# Substitutions in a minibinder against a bacterial oxidoreductase

A phenylalanine, projecting from a strand just after a proline–glycine loop, was the most distinctive residue of the site. It belonged to a bacterial oxidoreductase molybdopterin-binding domain-containing protein, the target of a 76-residue minibinder. All structures and binding outcomes described here were computed, not measured.

Target sequence: MFTRRWLLKTGFFVSLLSVYLHPFLVVWAKMKKILPKGFSREILKDMHPEEVDNRNLEIDPIEKFGIMGTSDISIDLNKYRLKVGGKVKRPLSISYDQILKYPQITESVLLICPGFFAYNARWTGIGIEVIIRETQPEKGSQNIEVKGVDGKTVKIPLSKLNQKRIFLAYRVNGEKLPERHGFPLRLVYEDAYGSEWVKYVNELFFS

Starting binder: MLVNRLEELSPEDLKLVRLKQRRYPKHYGGAPDVVYDGKYLKFWLPGAKPTENSTDYFSFTPEEFRERFGFLFEEQ

Modelled complex:
Amino acid sequence: MFTRRWLLKTGFFVSLLSVYLHPFLVVWAKMKKILPKGFSREILKDMHPEEVDNRNLEIDPIEKFGIMGTSDISIDLNKYRLKVGGKVKRPLSISYDQILKYPQITESVLLICPGFFAYNARWTGIGIEVIIRETQPEKGSQNIEVKGVDGKTVKIPLSKLNQKRIFLAYRVNGEKLPERHGFPLRLVYEDAYGSEWVKYVNELFFS
Amino acid sequence: MLVNRLEELSPEDLKLVRLKQRRYPKHYGGAPDVVYDGKYLKFWLPGAKPTENSTDYFSFTPEEFRERFGFLFEEQ
């Protein structure tokens, strides 16, 4: 008899112990639940985004979004650069206007800040694969660090980039990002909690 | 060093802050620490310490907090 009771806390293994009594119970934990149209955001804010398939969720209006992290930053676009460095053959420093000229992608990605809010939004921006093509990361690179002007930094394994929607957004719901939401550029990080969605992104570092 | 200005909130707003802290789901590892900096209520992620260098918080003006969570008064 299988149960879906187990939960991956930190550390997590099945192979050692499961031998017995149990279990490829772990297999079931990977499946995303497809929620119905109109699903309650009050319930959703208490779920982990990797458990949820957002295909039927409505797009939430930007006016209803809550705020994570710093919110009083205003970026002078004339001085703004996205700098890309680290273990790369070709470092970059590109302006906001140059970012807008790369091919754009648009994806609906659910953002959850646990216990406070959840919202489903349509994000438009530039794919990390464009940055990889331009900078040619060296063979030893394993991670990309995403940094905001406020000092927030998140490290992402490069292997995750082809498994999840991870990109840099400059629009939300067809509109320019509001300053409180990270204008000019914000990390979209599918299946991570919103605390990892770095706002005011100005540096990428391959390490 | 963070200066916590919670005492500057109205008694009603402070009560609402405490209601939200008590309603926080236990599976997140405890109630959030709260700092008021004079403009924003900052609710820190479970396990995060309120420090000047950390951005691991949700932020609301008192007005935004009332709009979003004022319903908690009705659930007492």

In the starting model, binder residues including Phe43, Phe58, Phe60 and Phe69 surrounded that phenylalanine, Phe116. The binder's third strand made backbone hydrogen bonds with target Ile67 and Gly69. Each variant was built on the current lead, initially this design.

## Y28F and F43I

Together, Y28F and F43I were predicted to destabilize the complex and were not kept. In a binder loop, Phe28 retained the tyrosine's contact with target Pro114 and also reached Gly115. On the second strand, Ile43 still met target Phe116, though without an aromatic ring, while binder Tyr40 lost its hydrogen bond to target Ser71. Neither substitution could be blamed alone.

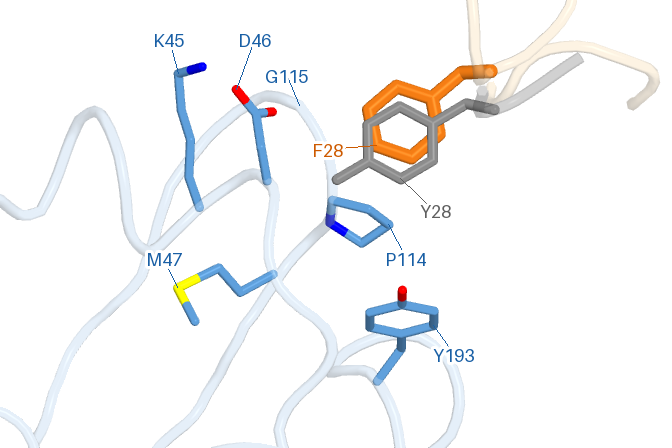
Y28F near target Pro114 and Gly115, with the old side chain gray, the new one orange and target residues blue. Each close-up shows one of several predicted models, with close polar atoms joined by dashes; the description keeps to bonds found in a majority of the models.

## K20R and Y28R

Set against the current lead, the K20R/Y28R variant showed inferior predicted binding. Lys20, in the binder's first helix, had hydrogen-bonded to the backbone of target Gly115 and lain against Phe116, while binder Tyr28 had covered target Pro114. The variant could not be placed reliably, leaving the arginines' contacts unknown.

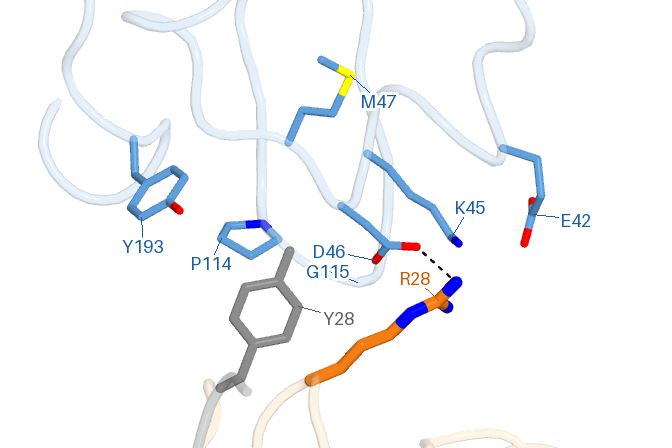
Y28R near target Lys45, Asp46 and Pro114.

## F43Y and R68Y

The F43Y/R68Y variant was expected to associate less readily than the current lead. Its binding geometry was uncertain. One substitution added a hydroxyl to a ring that had touched target Phe116; the other removed a second-helix arginine that had hydrogen-bonded to the backbone of target Lys64 and Phe65. Either could have been costly.

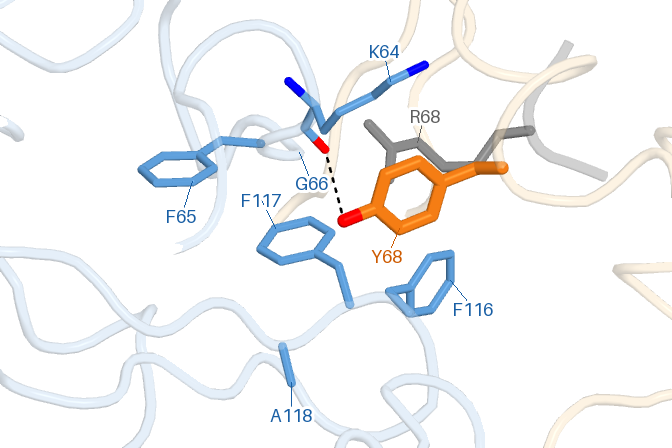
R68Y near target Lys64, Phe65 and Phe117.

## Y24F and Y57H

The computed outcome of Y24F with Y57H was a less stable complex. Without its hydroxyl, binder loop residue 24 lost a hydrogen bond to the backbone of target Pro114, as well as contact with Gly115. On the third strand, His57 preserved the pairing with target Gly69 and added a hydrogen bond there. Such gains apparently failed to offset the losses, which included binder Phe43's contact with target Phe116.

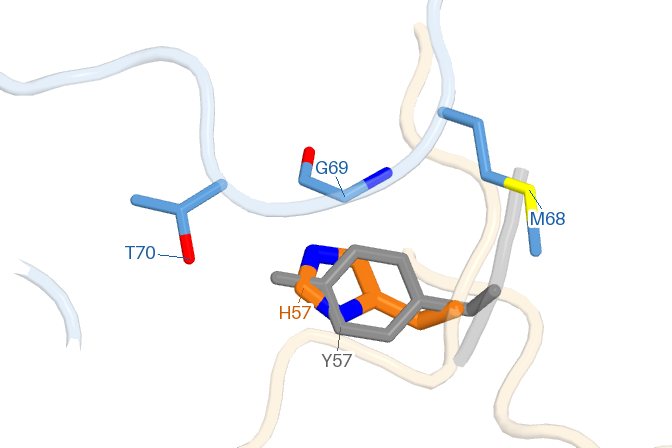
Y57H beside target Met68, Gly69 and Thr70.

## Y28N and L45N

The Y28N/L45N variant was far inferior to the current lead in predicted binding. Binder loop residues Tyr28 and Leu45 had rested on target Pro114 and Met68, respectively. No dependable arrangement emerged, but small, polar asparagines would plausibly cover these nonpolar side chains poorly.

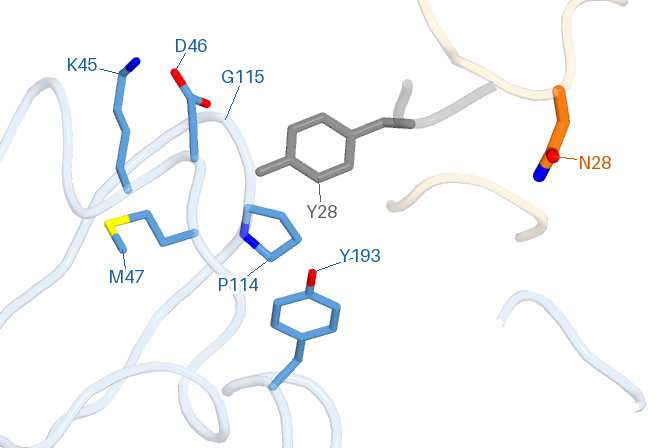
Y28N, laid onto the current lead's pose, near target Pro114 and Gly115.

## K39G and L45R

With K39G and L45R, the binder was predicted to associate much less readily. Glycine removed the loop lysine that had formed a salt bridge with target Asp72, and arginine put a charge where leucine had met target Met68. Both were plausible penalties, although the model was too uncertain to show either.

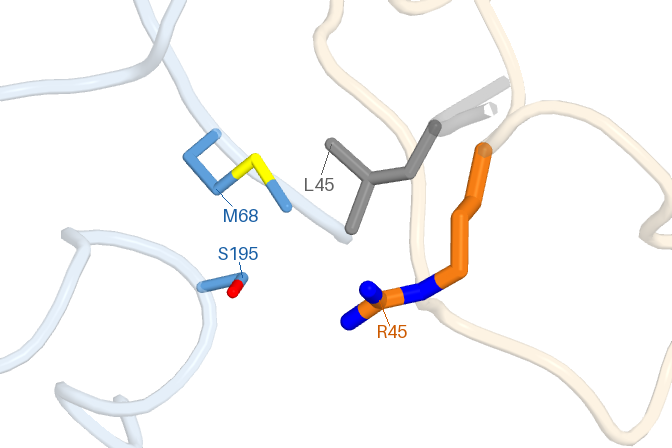
L45R near target Met68 and Ser195.

## Y57P and F58P

Y57P and F58P were predicted to stabilize the complex, and this variant replaced the starting design as the current lead. Binder Pro57 kept the backbone hydrogen bond to target Gly69, presumably through its carbonyl, since proline has no amide hydrogen. Binder Pro58 touched target Cys113 and Phe116 but gave up Met68 and Phe117. Elsewhere, binder Tyr28 gained a hydrogen bond to the backbone of target Asp46. Less bulk on the strand may have let the binder settle more comfortably.

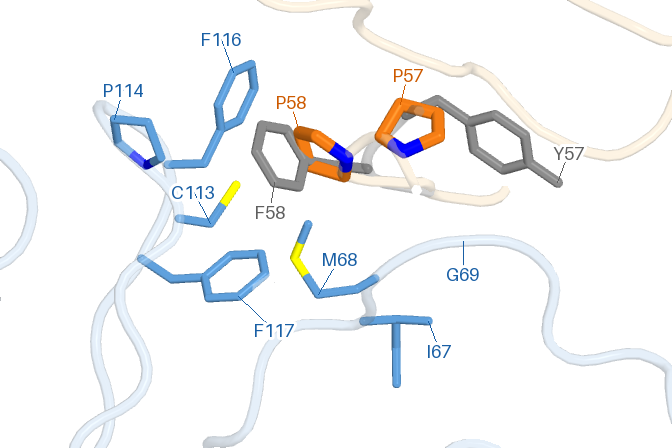
Y57P and F58P near target Gly69, Cys113 and Phe116.

## Y28F and R68L

Compared with the new lead, the Y28F/R68L variant had far inferior computed binding. Binder Phe28 still touched target Asp46 and Pro114 but lacked the hydroxyl to bond to the Asp46 backbone. Binder Leu68 exchanged arginine's hydrogen bond to the backbone of target Phe65 for contact with Gly66. Nonpolar contact seemed a poor replacement for one or both bonds.

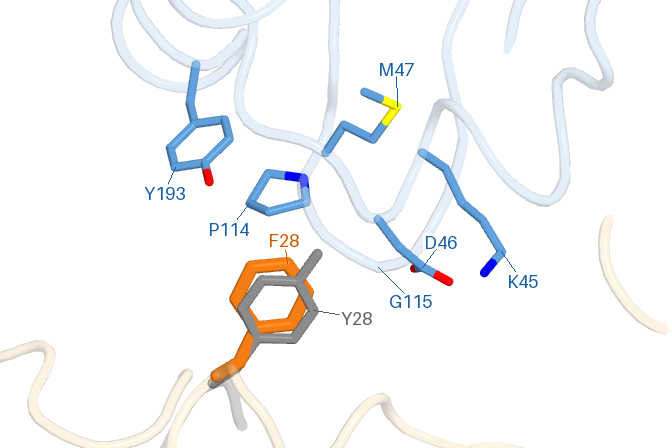
Y28F near target Asp46 and Pro114.

## P58A

The P58A variant was predicted to associate more readily and became the current lead. Binder Ala58 remained against target Phe116 and lost contact with Cys113, so added packing did not explain the gain. Alanine may simply have suited the strand better, restoring an amide hydrogen and relaxing proline's backbone constraint while staying small.

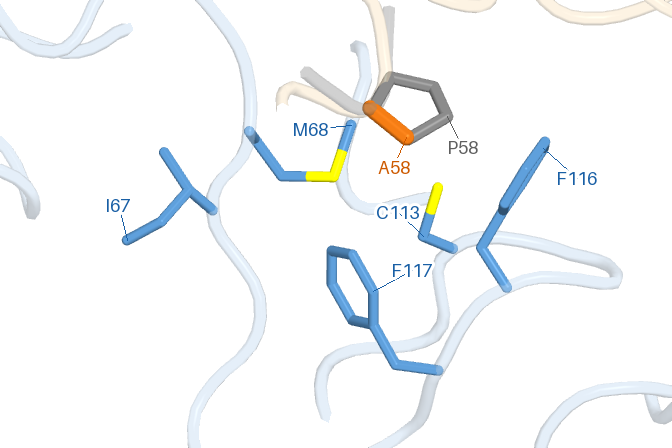
P58A near target Cys113 and Phe116.

## Y40L and E64D

Y40L and E64D greatly destabilized the modelled complex. Binder loop residue Tyr40 had hydrogen-bonded to target Ser71 and Asp72, whereas leucine only grazed Ser71. In the second helix, the shorter Asp64 failed to maintain glutamate's salt bridge with target Arg180. The bridge from binder Lys39 to target Asp72 also disappeared, suggesting that this polar patch had loosened as a whole.

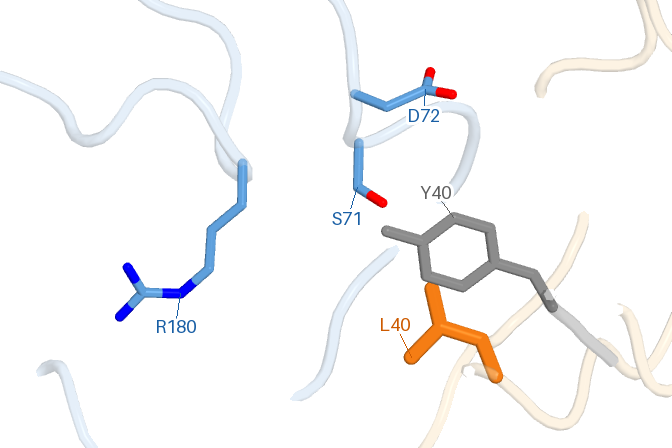
Y40L near target Ser71, Asp72 and Arg180.

## A58F

Against the current lead, predicted binding of the A58F variant was far inferior. This single substitution restored the starting phenylalanine, now next to binder Pro57, and left the binder without a trustworthy placement. Crowding where alanine had met target Phe116 was a reasonable inference, although the starting design had accommodated the ring alongside its Tyr57.

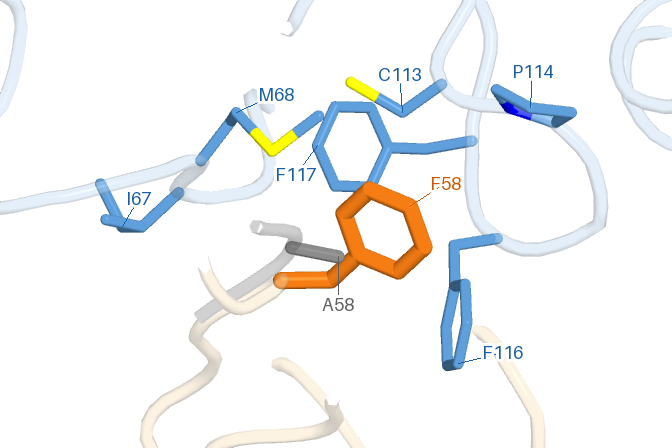
A58F near target Met68, Cys113, Phe116 and Phe117.

## N53E and A58M

The N53E/A58M variant was expected to associate far less readily than the current lead. Binder loop residue Asn53 had touched target Gly151 and paired with the backbone of Thr153; glutamate made no lasting contact. Binder Met58 reached target Cys113 as well as Phe116, but binder Tyr40 lost its hold on target Asp72. The result fitted a preference for a small residue at position 58 without isolating it.

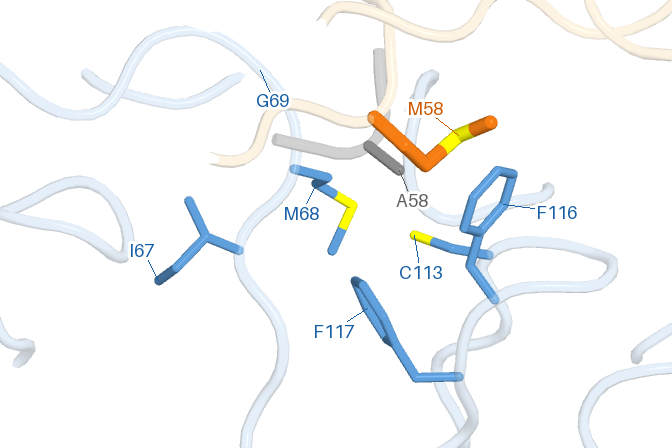
A58M near target Cys113 and Phe116.

## L41I and P57Y

L41I and P57Y were predicted to stabilize the complex greatly, and both were carried forward. The restored binder Tyr57 kept the pairing and packing with target Gly69 and added a hydrogen bond to the backbone of Thr70. Binder Leu45 and Pro46 gained contacts with target Cys113 and Pro114, respectively, although some hydrogen bonds were lost elsewhere. Second-strand residue 41 had no persistent target contact before or after, making tyrosine the likelier contributor, though an indirect effect of isoleucine remained possible.

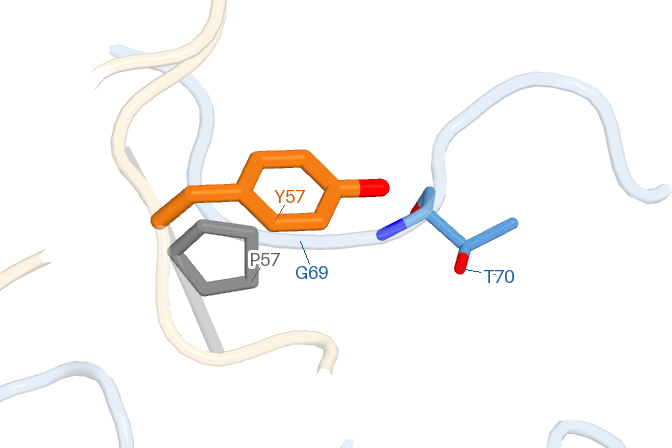
P57Y beside target Gly69 and Thr70.

## P25K and Y40R

In predicted binding, the P25K/Y40R variant was essentially indistinguishable from the current lead, which was retained. Binder Lys25 lost proline's loop contact with target Asp46, and binder Arg40 gave up the hydrogen bonds to target Ser71 and Asp72. New hydrogen bonds from binder Tyr28 to target Asp46 and the Gly115 backbone may have compensated.

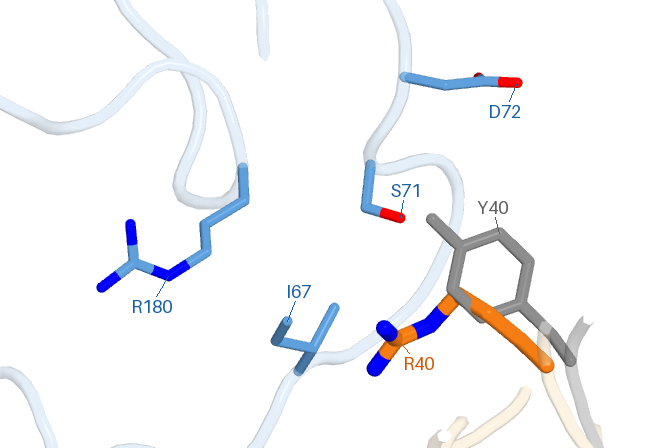
Y40R near target Ile67, Ser71 and Asp72.

## K20E and F69D

With K20E and F69D, the binder was computed to associate less readily. Binder Glu20 removed a like-charge pairing with target Lys45 but forfeited the hydrogen bond to the Gly115 backbone. In the second helix, Asp69 lost phenylalanine's contact with target Phe116 and merely brushed target Glu42, another acid. Any electrostatic relief was apparently outweighed.

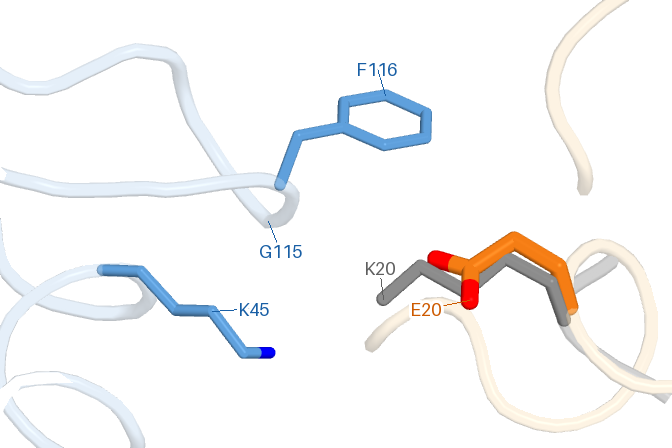
K20E near target Lys45, Gly115 and Phe116.

## L45I and T55S

L45I and T55S left the predicted stability of the complex about unchanged and were not adopted. Binder Ile45 held on to target Met68 and Pro114 while losing Cys113 and Phe116. Binder loop residue 55 only skimmed the target as either threonine or serine. These conservative substitutions seemed to preserve the contacts that mattered.

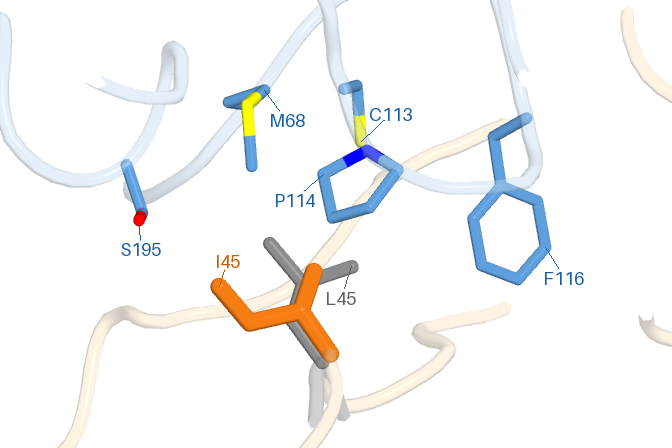
L45I near target Met68, Cys113, Pro114 and Phe116.

## The design carrying L41I and F58A

The best design overall was the L41I/P57Y variant. It differed from the start only by L41I and F58A, yet its predicted binding was far better.

Final binder: MLVNRLEELSPEDLKLVRLKQRRYPKHYGGAPDVVYDGKYIKFWLPGAKPTENSTDYASFTPEEFRERFGFLFEEQ

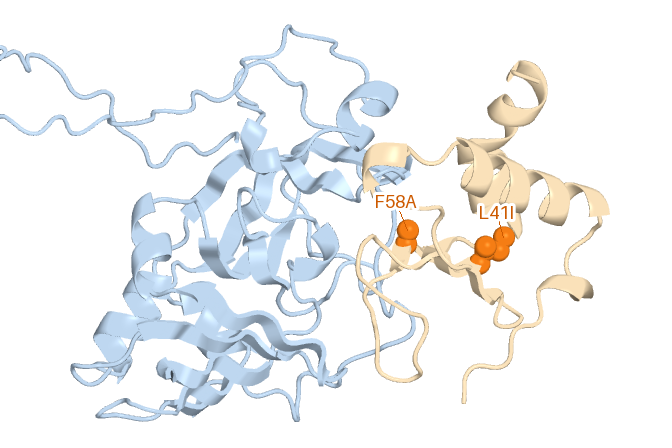
The whole final complex, with the target pale blue, the binder pale orange and the substituted binder side chains Ile41 and Ala58 as orange spheres.

The predictions favored a binder that enclosed target Phe116 with aromatic residues at positions 24, 43, 60 and 69 but kept position 58 small. Alanine's advantage there, over proline and phenylalanine, was the only preference isolated by single substitutions. Paired substitutions pointed more tentatively to Tyr57 on the strand running along target Ile67 to Gly69, and to leucine or isoleucine at position 45 against target Met68.

Around this core, the favored binder offered hydrogen bonds to the target backbone from Lys20, Tyr24 and Arg68, and kept Tyr28 against target Pro114. Its Lys39, Asp56 and Glu64 formed salt bridges with target Asp72, Lys152 and Arg180, respectively. Its Tyr40 bonded to target Ser71 and Asp72, although one variant tolerated arginine there. The predictions disfavored bulk at binder position 58, polar or charged replacements at 45 and 69, and the uncompensated loss of the surrounding hydrogen bonds and salt bridges.